# A Two-Helix Minibinder Against a Bacterial Transhydrogenase

The starting design is a 64-residue minibinder, two helices joined by a loop, that lies across strands of a bacterial NAD(P)(+) transhydrogenase (Si-specific).

Target: MIGFPALASTSMEQGRLAAQHACGEPIREMHGLQPIGIYTIPEISFVGQTEAQLTDASTPFEVGIARYRELARGQIVGDSYGMLKLLVSPDDGRLLGVHVFGTAATEIVHIGQAVIGCGGTIDYLVDAVFNYPTLAEAYKVAALDASNKIRNITRIDG

Starting design: HREEEEERKKKLKELAKLAIEFIEEIQDDMKKYLDPDDDDPEIVEKILRTLEEIKEYLEAILNQ

Computed backbone of the complex, before any changes:
Amino acid sequence: MIGFPALASTSMEQGRLAAQHACGEPIREMHGLQPIGIYTIPEISFVGQTEAQLTDASTPFEVGIARYRELARGQIVGDSYGMLKLLVSPDDGRLLGVHVFGTAATEIVHIGQAVIGCGGTIDYLVDAVFNYPTLAEAYKVAALDASNKIRNITRIDG
Amino acid sequence: HREEEEERKKKLKELAKLAIEFIEEIQDDMKKYLDPDDDDPEIVEKILRTLEEIKEYLEAILNQ
Repeated sequence: MIGFPALASTSMEQGRLAAQHACGEPIREMHGLQPIGIYTIPEISFVGQTEAQLTDASTPFEVGIARYRELARGQIVGDSYGMLKLLVSPDDGRLLGVHVFGTAATEIVHIGQAVIGCGGTIDYLVDAVFNYPTLAEAYKVAALDASNKIRNITRIDG
Repeated sequence: HREEEEERKKKLKELAKLAIEFIEEIQDDMKKYLDPDDDDPEIVEKILRTLEEIKEYLEAILNQ
């Protein structure tokens, strides 16, 4: 066993501590592009908008998903259950939110933070060349997933 | 100083509420995108329970 069940029981204590630090440190700007990190095992991190926020605002969005099991680095580190989610505008591909659960989530969230902060779209992530093997490749997988869903919706409606 | 501490506590609770919302979305995503035939359902359930425990801790912050 690579320790995932044992990490689950240990993560309750680490979750309490990490949530205190994460919630205390990013107090300044919630409508800014401030990521939030919860340093549990596995980690949780997010930036931008939630599905609930977009739904409440009646803002259309599409979801792109990458599972760590799809990544060479995810297999190397033994994290098959980690996941990266992108929330994307179907109108122009603008990145609206990034949600990461898994190994190094609090580090790789910053790629999405930069894309959102610069007003970027998933086209950047689709076209980008990421180092191999890295968990950052999750962005390309998720961006392709979102792009395919957006393209399929357009074809169906057309 | 005292007003600054009250504002910090208010912001802490706002951040905890947001974090809870994101964790609920992770739980939903785990159910939606994991495949019981490919993934171990006992591991999935332990992950979901771990996320619930983190939420309970964050909820305790809201009650302070």

All structures here are computer models, and every effect on binding is predicted from them rather than measured.

The first helix sets Leu18 and Phe22 against target Phe46, and Ile26 and Met30 against target Phe101, while Glu25 and Asp29 pair with target Lys85. In the loop, Asp39 forms salt bridges with target Arg67 and Arg69. The second helix covers target Tyr81 and Phe101. Each design is compared with the incumbent, the best so far, from which it is made.

## Ile23 to Phe, Ile54 to Val

These replacements are predicted to weaken binding. Phe23 presses on target Ile38 and Ile44, which isoleucine only grazes, but binder Ile26 loses Ile44. Val54 nearly lets go of target Thr40. The ring may displace an existing contact, though its effect cannot be separated from the valine's.

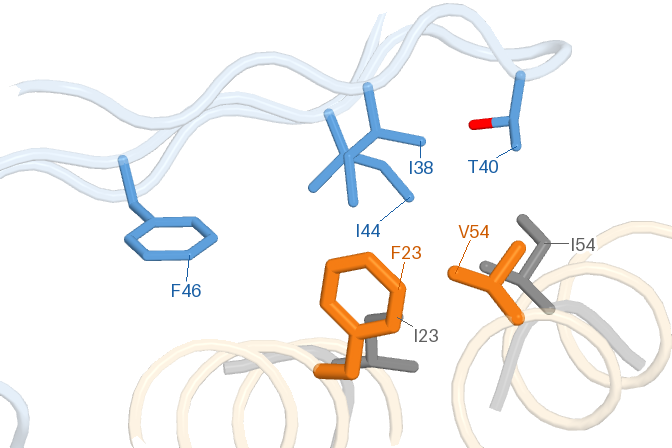
Ile23 to Phe and Ile54 to Val near target Ile38, Thr40 and Ile44, with old side chains gray, new ones orange and target residues blue. Each close-up shows one of several predicted models, with close polar atoms joined by dashes; some don't hold up in repeat predictions, and the text doesn't count them.

## Leu15 to Phe, Phe22 to Lys, Met30 to Leu, Asp39 to Phe

This design is predicted to weaken binding, and it settles into no reliable position, so its contacts are unknown. Lys22 puts a charge where a ring lay on target Phe46 and His99, and Phe39 cannot form the loop's salt bridges. Any of the four replacements could be responsible.

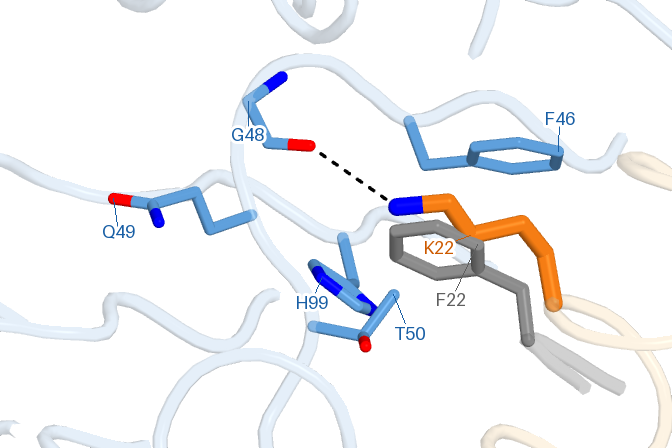
Phe22 to Lys, with target Phe46, Thr50 and His99.

## Phe22 to Val, Tyr33 to Glu

Together these are predicted to strengthen binding, and the design becomes the incumbent. Val22 keeps both of the ring's partners, target Phe46 and His99. Glu33 retains target Ile65, gives up target Met83 and hydrogen-bonds through its backbone to target Arg67. The binder shifts, bringing its Met30 onto Met83. Shedding two bulky rings may let the helix seat better.

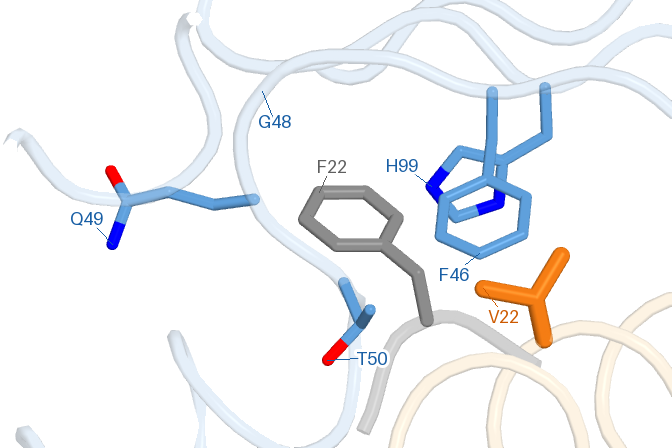
Phe22 to Val, with target Phe46, Thr50 and His99.

## Lys11 to Ser, Leu18 to Met, Val22 to Phe, Tyr57 to Ile

The combination is predicted to weaken binding greatly. Position 11 has no steady partner either way, and Met18 keeps target Phe46. The restored Phe22 adds target Thr50 as the binder shifts, while Ile57 loses the tyrosine's hold on target Phe4 and Leu7. Renewed bulk at 22 and lost packing at 57 are both plausible costs.

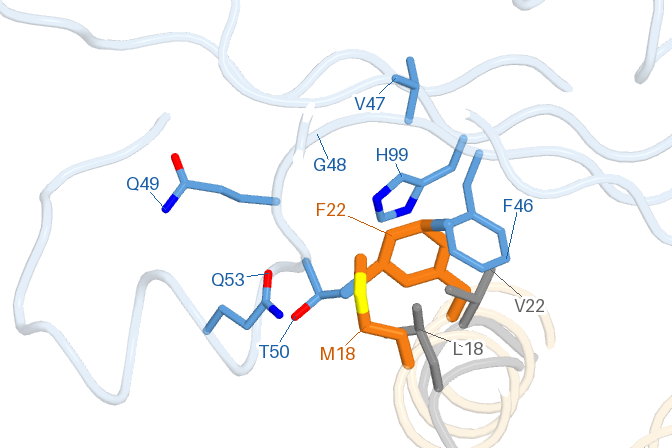
Val22 to Phe and Leu18 to Met, with target Phe46, Thr50 and His99.

## Ala19 to Ser, Asp37 to Pro

Predicted binding is essentially unchanged, and the incumbent stays. Serine, little larger than alanine, still rests on target Phe46. Loop position 37 makes no lasting target contact as either residue.

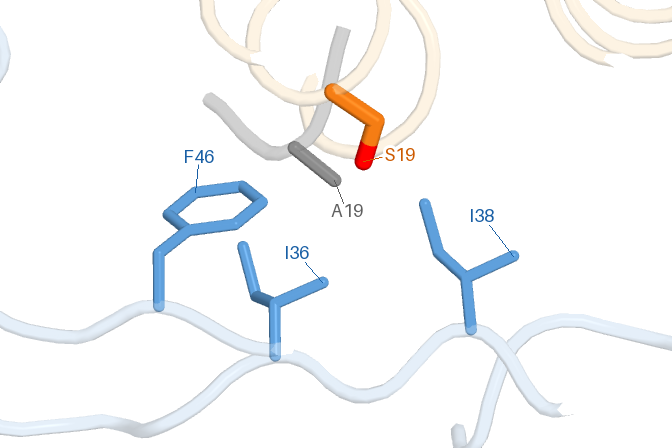
Ala19 to Ser, with target Ile36, Ile38 and Phe46.

## Ala19 to Phe, Glu25 to Leu

This pair is predicted to weaken binding sharply. Phe19 reaches beyond target Phe46 to Ile36, Gly37 and Ile38, and the binder moves. Leu25 still touches target Glu51 but forfeits the salt bridge to target Lys85 and the hydrogen bonds to the backbone of target Glu51 and Ala52. The ring may be too large for its space, or the carboxylate may be missed.

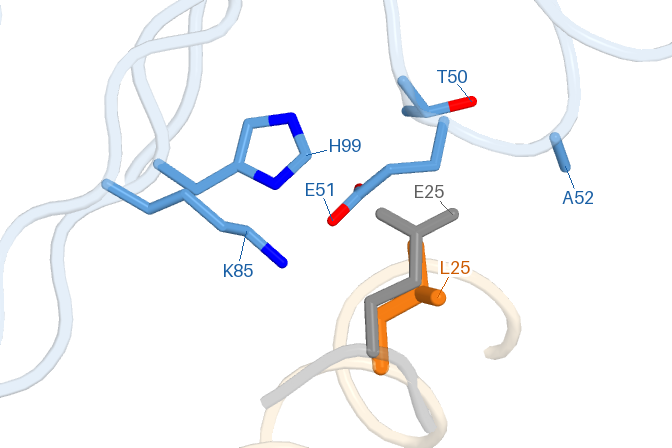
Glu25 to Leu, with target Glu51, Ala52 and Lys85.

## Met30 to Leu, Glu33 to Met, Ile54 to Ala, Leu58 to Tyr

These four leave predicted binding about level, and none is kept. Leu30 holds target Met83 but loses target Tyr81 and Phe101, and Ala54 scarcely reaches target Thr40. Met33 keeps the backbone bond and lies against target Ile65, Arg67 and Met83, while Tyr58 finds target Pro5 and Ile38. Gains and losses may cancel.

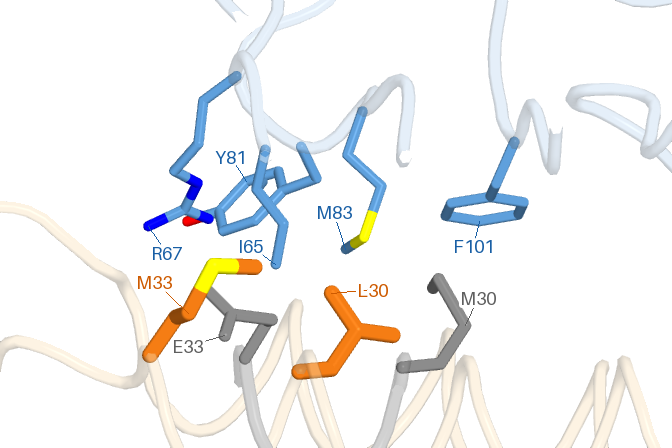
Glu33 to Met and Met30 to Leu, with target Ile65, Arg67, Tyr81, Met83 and Phe101.

## Lys11 to Tyr, Leu18 to Ala, Lys46 to Arg, Leu58 to His

This set is predicted to strengthen binding, and all four replacements pass into the new incumbent. Binder positions 11 and 46 have no steady partners before or after. Ala18 still meets target Phe46, and His58 reaches target Ile38, where leucine made no lasting contact. As the binder shifts, its Glu21 and Val22 settle onto target Thr50, although Glu25 loses its salt bridge to target Lys85. A closer fit of the first helix may contribute, but no replacement is tested alone.

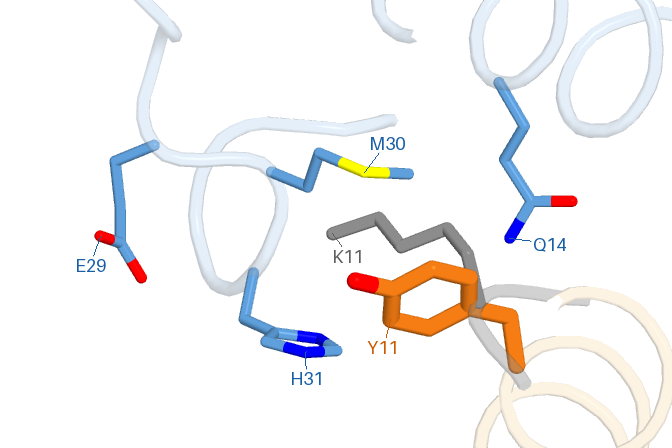
Lys11 to Tyr, with target Gln14, Glu29, Met30 and His31.

## Asp29 to Lys, Asp38 to Phe, Ile43 to Arg, Glu53 to Asp

The resulting design is predicted to weaken binding. Lys29 places a positive charge near target Lys85, ending the aspartate's salt bridge, although binder Glu25 regains its own. Phe38 only brushes the target, Arg43 stays on target Tyr81, and position 53 remains free. In the shifted complex, binder Met30 and Glu33 leave target Met83, and the backbone bond to target Arg67 disappears. The charge reversal is a likely contributor.

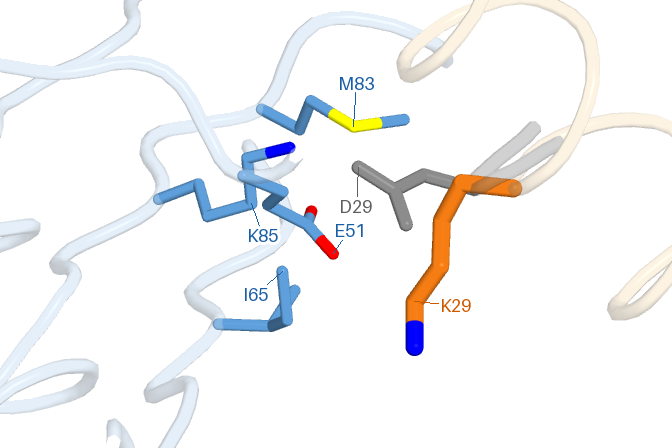
Asp29 to Lys, with target Glu51, Ile65, Met83 and Lys85.

## Glu6 to Ala, Leu12 to Arg

Predicted binding hardly moves, so the incumbent stands. Neither position holds the target steadily before or after, which probably explains why both tolerate a change of charge.

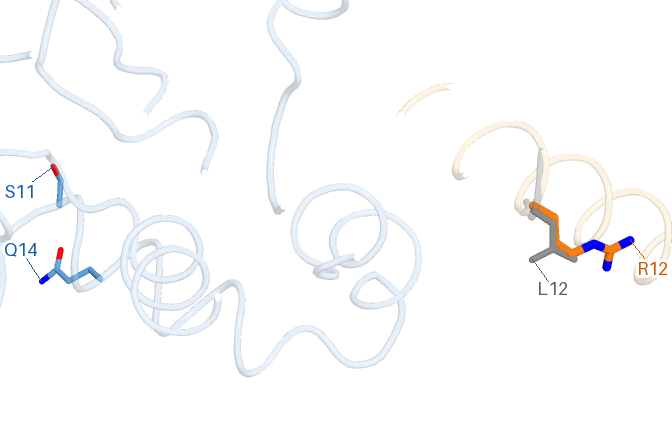
Leu12 to Arg, with target Ser11 and Gln14.

## Tyr11 to Asp, Glu33 to Ile

The prediction is for much the same binding, and neither replacement is retained. Position 11 again has no steady partner. Ile33 trades packing on target Ile65 for target Arg67, keeping target Met83 and the backbone bond. That bond uses the main chain, so it does not require glutamate.

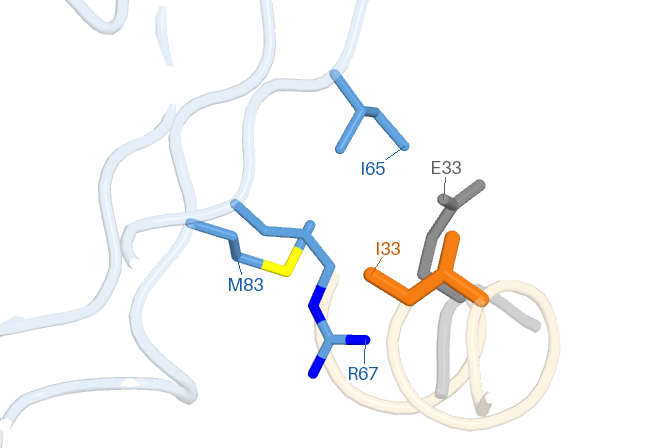
Glu33 to Ile, with target Ile65, Arg67 and Met83.

## Asp38 to Met, Glu53 to Pro

These make no clear difference to predicted binding and are set aside. Met38 leans on target Arg69, which aspartate only skims, while a few contacts lapse elsewhere. Position 53 stays clear of the target. Proline usually strains a helix, so this tolerance deserves caution.

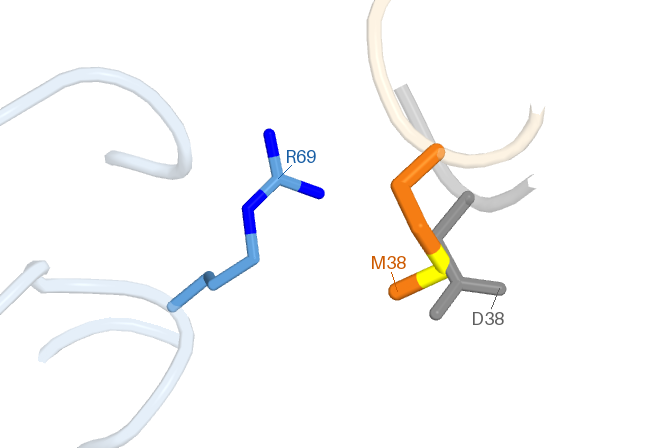
Asp38 to Met, with target Arg69.

## Asp38 to Glu, Ile54 to Ala

Binding is predicted to stay about even, leaving the incumbent in place. The longer Glu38 forms a salt bridge with target Arg69, while Ala54 withdraws from target Thr40. Alanine has now appeared here in two neutral designs, suggesting that the Thr40 contact is dispensable.

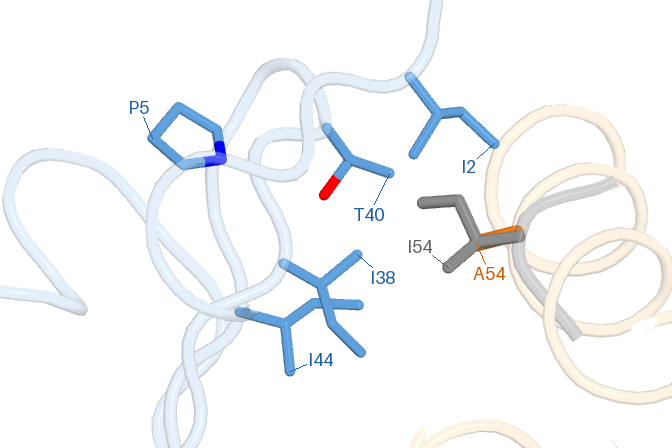
Ile54 to Ala, with target Ile38, Thr40 and Ile44.

## Glu14 to Ala, Gln27 to Met, Asp39 to Ala, Thr50 to Arg

Again predicted binding is little altered, and the incumbent remains. Positions 14 and 27 have no steady partners. Ala39 surrenders the salt bridges to target Arg67 and Arg69, while Arg50 hydrogen-bonds to the backbone of target Ile41, which threonine does not. Either the new bond compensates or the bridges contribute little.

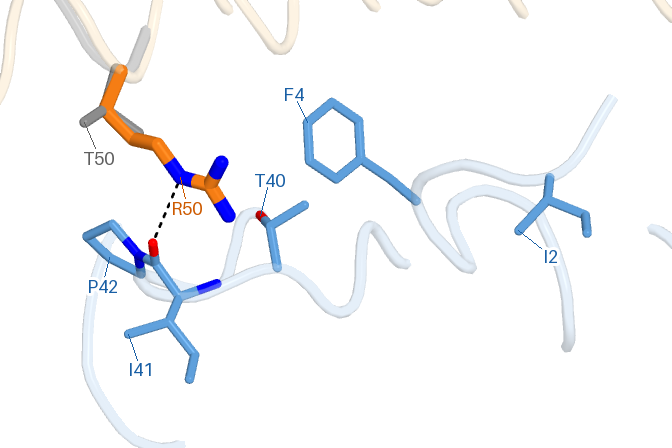
Binder Thr50 to Arg, with target Thr40, Ile41 and Pro42.

## Asp29 to Asn, Glu33 to Leu, Asp39 to Gln, Ile54 to Trp

These replacements are predicted to weaken binding severely. Asn29 reduces the salt bridge with target Lys85 to a hydrogen bond, Leu33 keeps its backbone bond, and Gln39 loses both arginine bridges. Trp54 spreads from target Thr40 to Leu7 and Ile38 as the binder shifts and its Leu51 leaves target Phe101. Since the loop bridges have been lost before without net cost, the neutral residue at 29 and the bulk at 54 are stronger suspects.

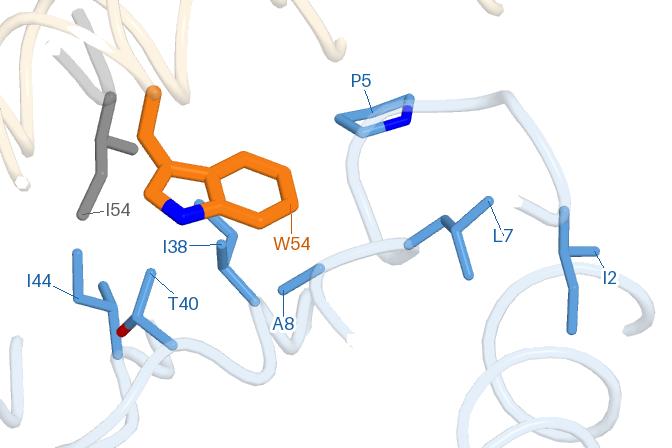
Ile54 to Trp, with target Leu7, Ile38 and Thr40.

## Ile47 to Met, Ile54 to Tyr

This design is predicted to weaken binding. Met47 keeps target Tyr81 but exchanges target Phe101 for Pro42. Tyr54 gains no partner beyond target Thr40, and the binder shifts, lifting its Met30 and Glu33 off target Met83. A ring at 54 may disturb the seating, though the lost Phe101 contact could also matter.

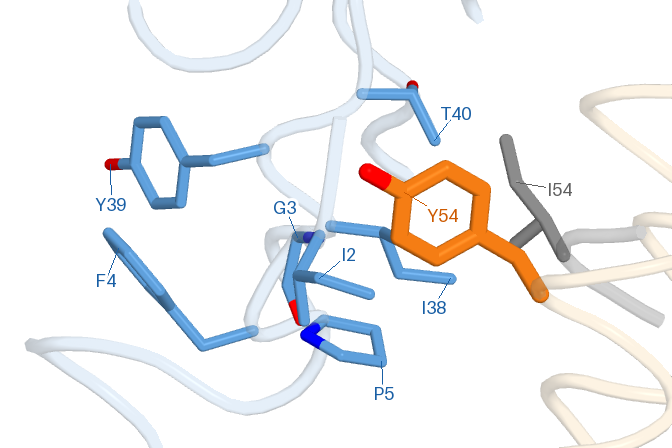
Ile54 to Tyr, with target Pro5, Ile38 and Thr40.

## Glu14 to Thr, Leu15 to Val, Ala18 to Arg, Glu25 to Asp

Predicted binding holds roughly steady, and these replacements are not adopted. Position 14 stays free and Val15 keeps target Ile36. Arg18 retains target Phe46, adds target Thr50 and hydrogen-bonds to the backbone of target Gly48. The shorter Asp25 loses the bonds to the backbone of target Glu51 and Ala52, which therefore appear dispensable, or else are offset by the arginine's contacts.

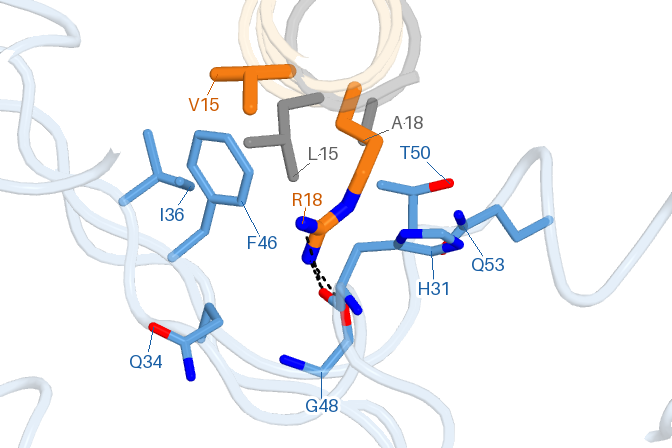
Ala18 to Arg and Leu15 to Val, with target Ile36, Phe46, Gly48 and Thr50.

## What the target wants

The best design overall carries Lys11 to Tyr, Leu18 to Ala, Phe22 to Val, Tyr33 to Glu, Lys46 to Arg and Leu58 to His. Its interface is modelled with confidence, and it is predicted to bind far more strongly than the starting design.

Final design: HREEEEERKKYLKELAKAAIEVIEEIQDDMKKELDPDDDDPEIVERILRTLEEIKEYHEAILNQ

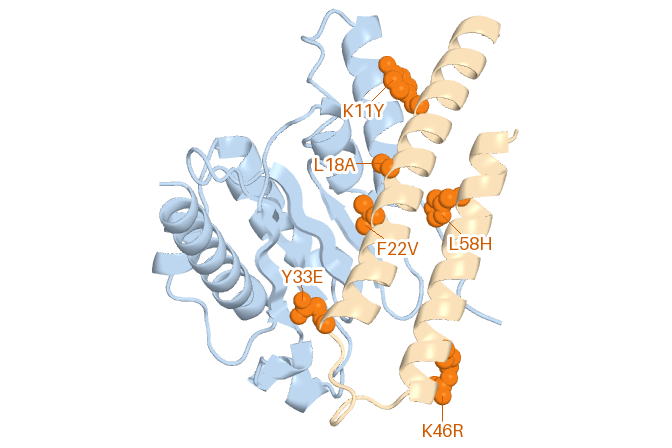
The final complex, with the target pale blue, the binder pale orange and side chains that differ from the start as orange spheres.

The predictions favor compact side chains at binder positions 19 and 22, over target Phe46 and His99. Alanine also suits position 18, although arginine is tolerated. Nonpolar Ile26, Met30, Ile43, Val44, Ile47 and Leu51 cover the target patch formed by Tyr81, Met83 and Phe101, with Leu15 on target Ile36 and His58 on target Ile38 at the margin.

Among polar contacts, the predictions favor aspartate at 29, facing target Lys85, and an acidic residue at 25. Position 33 accepts glutamate, methionine or isoleucine while its backbone bonds to target Arg67. The salt bridges of Asp39 appear negotiable.

The features to avoid are aromatic rings at 19, 22, 23 and 54, and loss of the negative charge at 25 or 29. Each occurs in designs predicted to bind more weakly, though always alongside other replacements. Against this surface, modest side chains that let both helices settle tend to fare better than large ones that reach more target residues.